The target is a membrane protein from Burkholderiaceae, possibly just one domain of it: MPLRSLLRRAANCALAGAIGLAAAPAFARPGIDGVRFDPARTVRYQCDEGKQLTVRYFNSTDNQIAILRLDGKPLLFVSVLTGSGARYAHGAHLWITKGDEGMLEDLTKGENAPPVYANCRAVK

The starting binder is a nanobody, numbered sequentially along its chain: QVQLVESGGGLVQAGGSLRLSCTASGYTFSDDTMAWYRQAPGKERELVAAIIGEDYKAYADSVKGRFTISRDNTKNTVSLQMDSLKPEDTAVYYCNARGEFYRTVAHYKFWGQGTQVTVSS

A model of the two together, with the target as the first chain:
Amino acid sequence: MPLRSLLRRAANCALAGAIGLAAAPAFARPGIDGVRFDPARTVRYQCDEGKQLTVRYFNSTDNQIAILRLDGKPLLFVSVLTGSGARYAHGAHLWITKGDEGMLEDLTKGENAPPVYANCRAVK
Amino acid sequence: QVQLVESGGGLVQAGGSLRLSCTASGYTFSDDTMAWYRQAPGKERELVAAIIGEDYKAYADSVKGRFTISRDNTKNTVSLQMDSLKPEDTAVYYCNARGEFYRTVAHYKFWGQGTQVTVSS
């Protein structure tokens, strides 16, 4: 019995090429005058009103910063000394965290305005 | 129970200086956010300066280089040094504190009664 390996028409599946061999983005080392940061720690937060916020934390021995994307712009927030939790500032914006919770305040908003991002919780 | 009391307002001629102080009671603000806001008649209350944590400072563009915010945690006091005063700086100045992170309701913001600053031409 001939074994016809059969024909699969082979489905010329070949092919298909994947095209997307995306070039890896070029990674410049983040550095500012000799300050070197560890790789970013990315945290996604789910906040009130269906809002989401992604924060990238960068640390070195003596420096901590966070990158928040607000209104389509990445903004650098610097760590500010605090008694508990963590506090980061950019201009009049204040990102406050403790444990897996956070909130973003805008100090320029009216005296009765709620936080811009309220009751944020880290998502795993 | 928390009280913020402003002092140091008054009448001064343009080009002059004033120093405002705000002392808290019933609340310890060692590294909380403290701020000064002002409100001129018929206008909304606007941020003047904030001190965040120990020494991070933010200023409205209209006062940069003229006003300096500072805090003294041993006296539970935040101050605003106002130099080169202009008539448009005339307003009621309010001290503000933002309380503990764990409070997410409206009372996490505390306000003083205000102190009048009047800058004459």

All structures and binding outcomes here are computed predictions, not measurements.

## Round 1

What does D32W+Y56R do to binding?

It impairs predicted binding. In the baseline, CDR1's D32 forms a salt bridge with target R87, while CDR2's Y56 lies against target V78, V80 and A89 and hydrogen-bonds to the G91 backbone. Arginine plausibly suits that hydrophobic patch poorly, but the variant has no reliable pose, and neither mutation can be singled out.

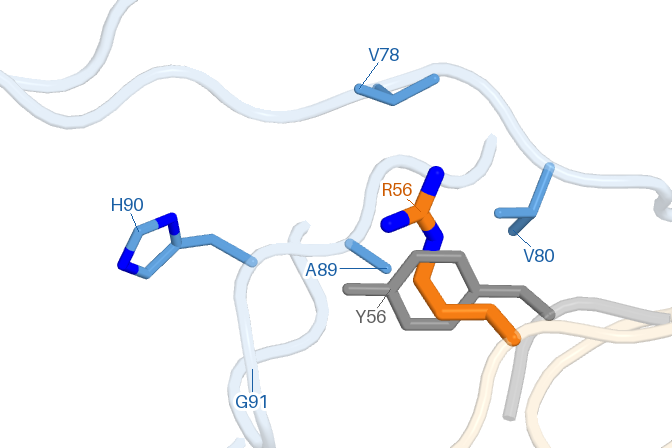
Y56R near target V78, V80, A89 and G91, with the old side chain gray, the new one orange and the target blue. Dashes in these pictures mark polar contacts in a single prediction; the text goes by what most predictions agree on, which may be fewer bonds.

## Round 2

Could you tell me whether D31T+D32A improves affinity?

Yes, predicted affinity improves, and this becomes the baseline. In CDR1, T31 keeps the contact with target T82 and the backbone hydrogen bond to R87, and its methyl-bearing side chain may help it reach L81 too. Binder A32 only grazes R87, so the old salt bridge appears dispensable.

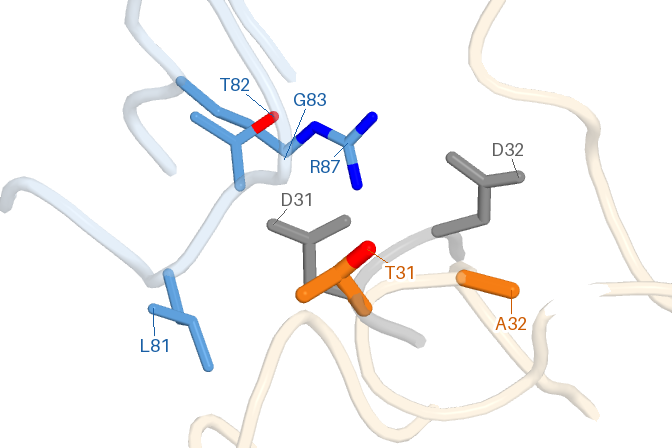
D31T+D32A beside target L81, T82, G83 and R87.

## Round 3

Is R103G+T104V better, worse or equivalent?

It is predicted to bind worse. Glycine removes the salt bridge from CDR3's R103 to target E101 and may loosen the loop. Binder K109 also loses its hydrogen bond to the target A113 backbone. Neither threonine nor valine at 104 holds a steady contact.

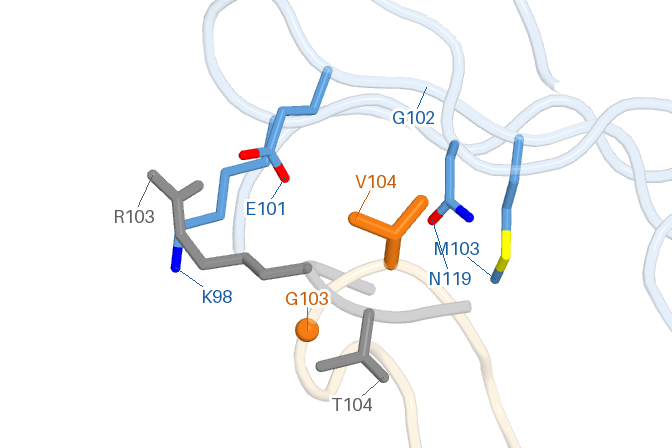
R103G+T104V near target K98, E101, M103 and N119.

## Round 4

Would E100P+T104I count as affinity maturation?

No, it erodes predicted affinity. CDR3's E100 only brushes target G83 and R87, and proline makes no lasting contact. Binder I104 grazes target N119, and binder F101 gains contact with target E101. These shifts don't explain the decline, though proline may constrain the loop unfavorably.

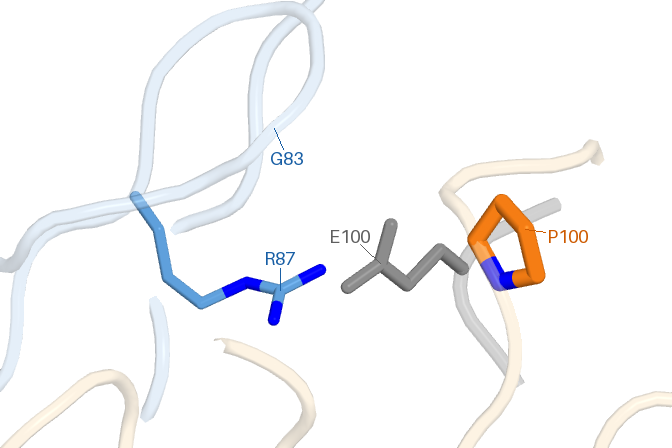
E100P near target G83 and R87.

## Round 5

Would skipping Y102R+H107Q mean missing a better binder?

No, it is expected to bind about the same. CDR3's Y102 rests on target M103, which arginine scarcely reaches, and binder position 107 stays unengaged. Binder T31 gains a hydrogen bond to the target G83 backbone, possibly offsetting the lost packing.

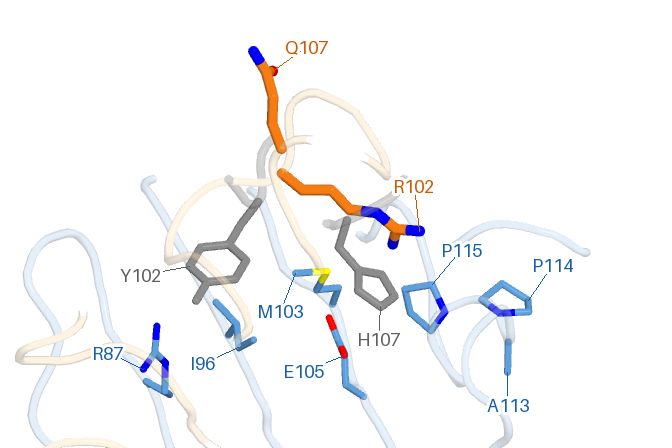
Y102R+H107Q near target I96, M103 and E105.

## Round 6

Does binding rise after R103K+T104V?

No, predicted binding stays flat. Binder K103 preserves the salt bridge to target E101, despite lying near the like-charged target R121, and V104 again has no steady partner. Since round 3 shares T104V, the comparison ties that decline to glycine, probably through lost charge or added flexibility.

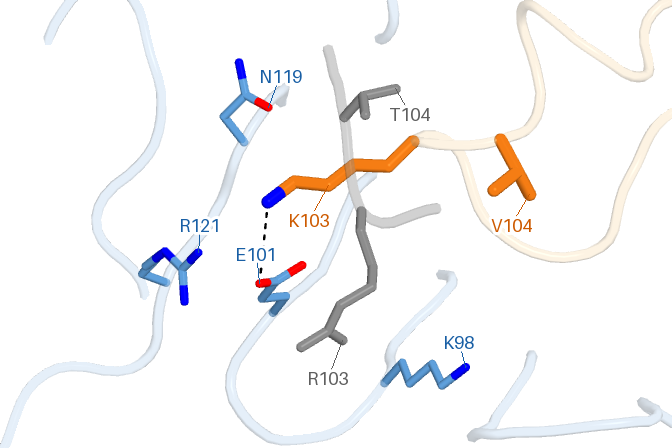
R103K+T104V near target K98, E101, N119 and R121.

## Round 7

How does Y102S+H107E affect binding?

It leaves predicted binding essentially unchanged. Serine gives up most of the tyrosine's contact with target M103, binder E107 finds no partner, and binder K109 loses its hydrogen bond to the target E111 backbone. In this baseline, both CDR3 positions seem tolerant.

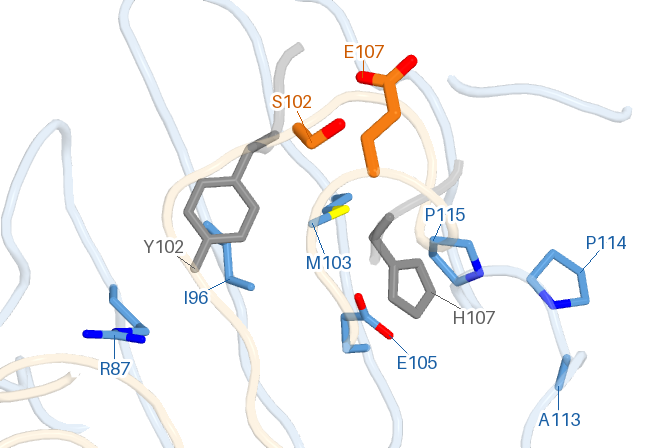
Y102S+H107E near target I96, M103 and E105.

## Round 8

Can you say whether G53N improves affinity?

No, predicted affinity drops sharply. CDR2's G53 makes only glancing contact with target L81, and the asparagine variant cannot be placed with confidence. There may be no room for a side chain here, or the loop may need a backbone shape that glycine adopts easily.

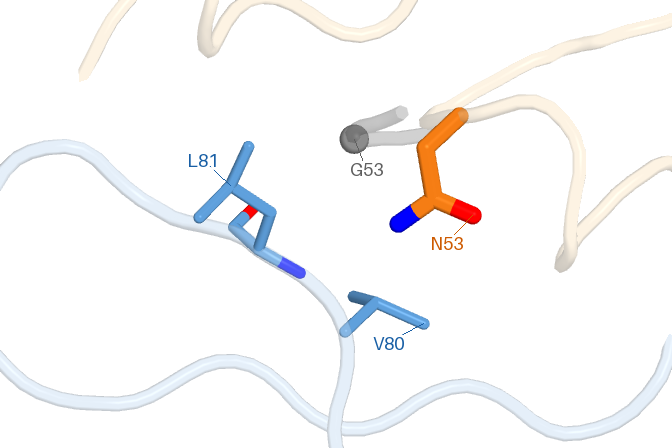
G53N laid onto the earlier design's pose, beside target V80 and L81.

## Round 9

How does R98A+Y102L compare: better, worse or equivalent?

It is a worse binder in the prediction. Alanine removes CDR3 R98's salt bridge to target E105 and its packing on L107. Binder L102 shifts to target K98, and binder K109 loses both hydrogen bonds to the target backbone. New bonds from binder E100 to target R87 and binder W111 to target E111 don't compensate. Position 102 tolerates other substitutions, making R98A the likelier cause.

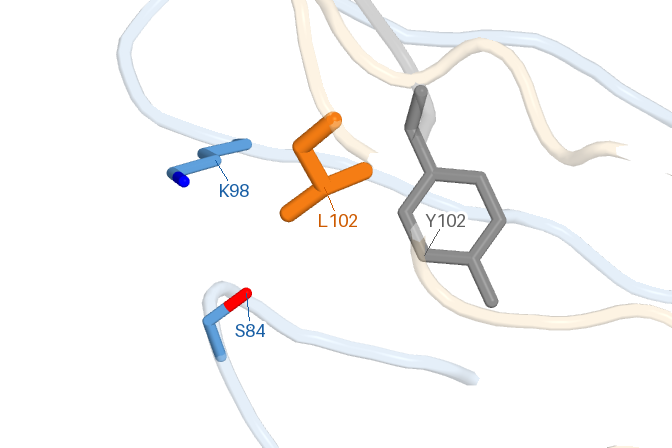
Y102L near target S84 and K98, with the old binder laid onto the new pose.

## Round 10

Is T33L an affinity-maturing change?

Yes, it matures predicted affinity and becomes the baseline. CDR1's threonine contacts only target L107, whereas leucine spans L94 and L107, probably a better match for two hydrophobic side chains. Binder I52 lets go of target L107, and binder T31 settles against target G83.

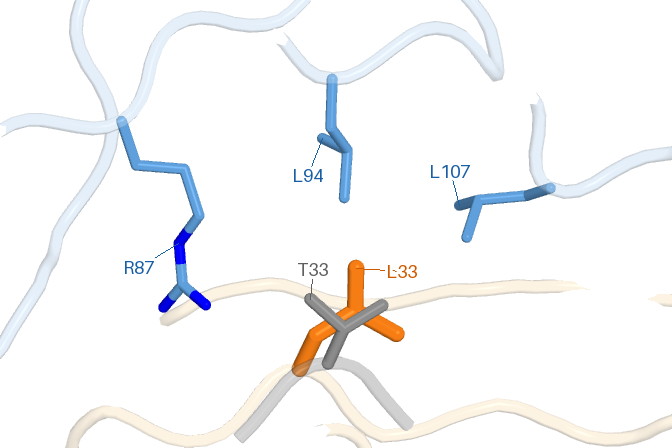
T33L beside target R87, L94 and L107.

## Round 11

Would passing over A50G+F101Y+Y102F cost us a better binder?

No, modelled binding declines. CDR2's position 50 loses its light touch on target L107. In CDR3, position 101 leaves target K98, and 102 trades packing on target M103 for a glancing contact with K98. Binder R103 and Y108 also disengage from target E101 and E105, respectively. CDR3 seems to lose its seating, though no single mutation can be blamed.

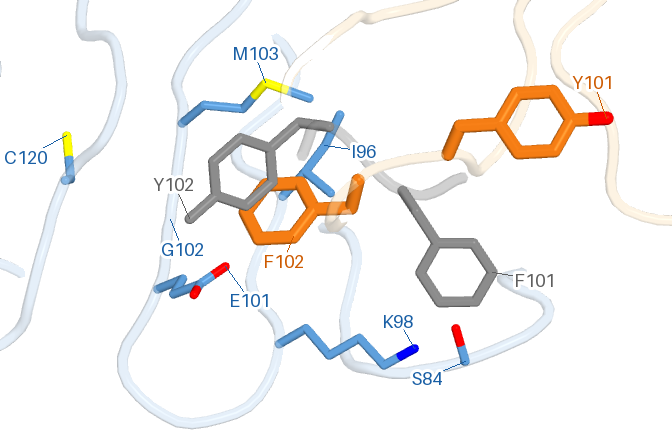
F101Y+Y102F near target I96, K98, E101 and M103.

## Round 12

Does binding go up with L33V+E100D+F101Y?

Yes, predicted binding rises, giving a new baseline. Binder V33 keeps target L94 and exchanges L107 for R87. The shorter binder D100 retains hydrogen bonds to the target G83 and S84 backbone and adds a salt bridge to R87. Binder Y101 spreads from target K98 onto I96, G102 and M103, and hydrogen-bonds to E101. F101Y also appears in round 11, so its effect may depend on its neighbors, and the credit belongs to the trio.

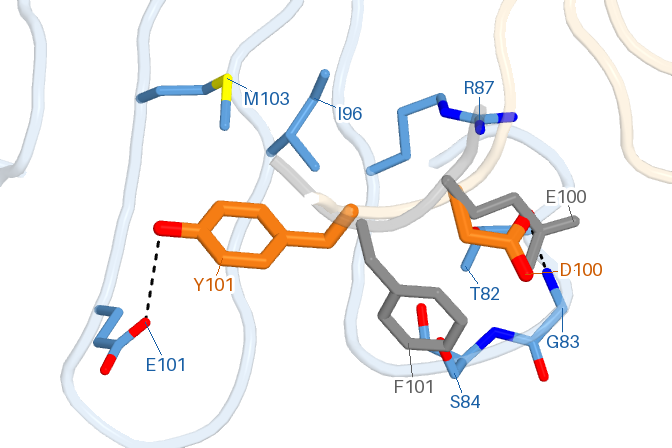
E100D+F101Y beside target G83, S84, R87, I96, E101 and M103.

## Round 13

What effect does A58V+T104D have on binding?

It enhances predicted binding, and both mutations are carried forward. CDR2's A58 hardly reaches target G91, while the larger valine packs against G91 and A92. CDR3's D104 has no steady contact, but binder Y102 gains target I96 and T97. Binder D100 gains a hydrogen bond to target S84 and loses one to G83, and binder V33 leaves target R87 and L94. Valine offers the more direct explanation, though it isn't tested alone.

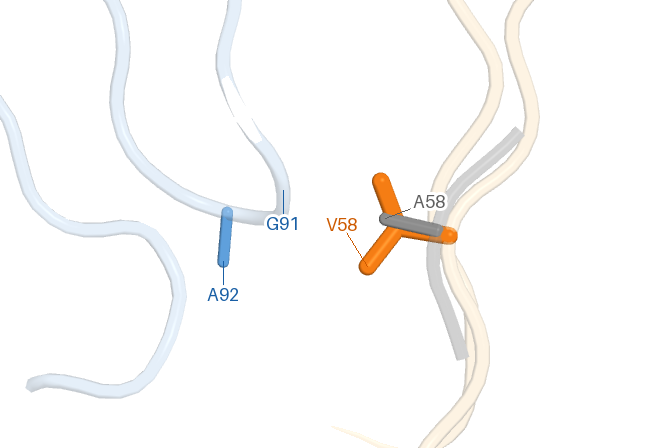
A58V beside target G91 and A92.

## Round 14

Could you tell me if Y56F+Y101M improves affinity?

No, computed affinity drops. CDR2's F56 still covers target V78, V80 and A89, but without a hydroxyl it loses the hydrogen bond to the G91 backbone. CDR3's M101 packs on target M103 as tyrosine does, and binder V33 regains target R87. The missing hydrogen bond is the clearest suspect, although methionine may contribute.

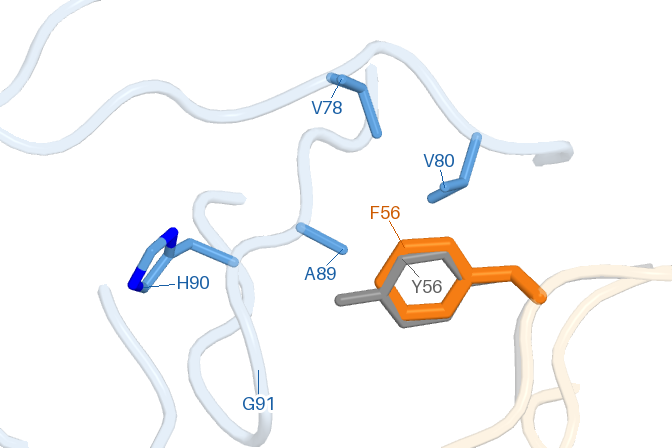
Y56F beside target V78, V80, A89 and G91.

## Round 15

Does V58A+R98Y make a better, worse or equivalent binder?

It makes a far worse predicted binder. CDR2's alanine retreats from target G91 and A92. CDR3's Y98 packs on target I96 and E105 and hydrogen-bonds to E105, but forfeits the salt bridge and the L107 contact. Binder Y108 loses target E105 too, and a restored bridge from binder R103 to target E101 doesn't rescue it. Both replacements of R98 accompany declines, suggesting its charge matters, though neither is tested alone.

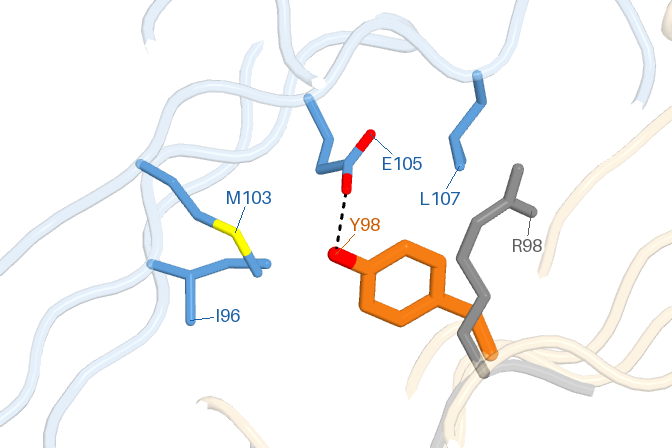
R98Y beside target I96, M103, E105 and L107.

## What the target favors

The best design comes from round 13, carries D31T+D32A+T33V+A58V+E100D+F101Y+T104D, and is predicted to bind far better than the start, with a confidently modelled interface: QVQLVESGGGLVQAGGSLRLSCTASGYTFSTAVMAWYRQAPGKERELVAAIIGEDYKVYADSVKGRFTISRDNTKNTVSLQMDSLKPEDTAVYYCNARGDYYRDVAHYKFWGQGTQVTVSS

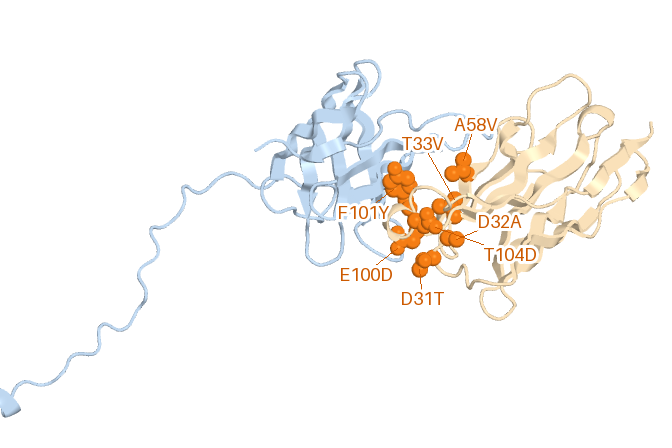
The final complex, with the target pale blue, the binder pale orange and side chains that differ from the start as orange spheres.

In CDR1, the predictions favor threonine at 31 against the target's L81–G83 loop, a small residue at 32, and an aliphatic one at 33 near target L107. In CDR2, they favor glycine at 53, tyrosine at 56 to pair hydrophobic packing with a backbone hydrogen bond, and valine at 58 against target G91 and A92. Binder I52 covers target V80, L81 and L94.

In CDR3, they favor arginine at 98 opposite target E105, aspartate at 100 by target S84, and tyrosines at 101 and 102 across the target's I96–M103 strands. Binder Y108 also engages target E105. Framework Y37 and L47 hold target L107, while framework R45 and W111 meet target E111, though none of these is varied.

The predictions argue against asparagine at binder position 53 and glycine at 103. Less certainly, since other mutations accompany them, they also disfavor replacing Y56 or R98, shrinking V58, or placing proline at 100.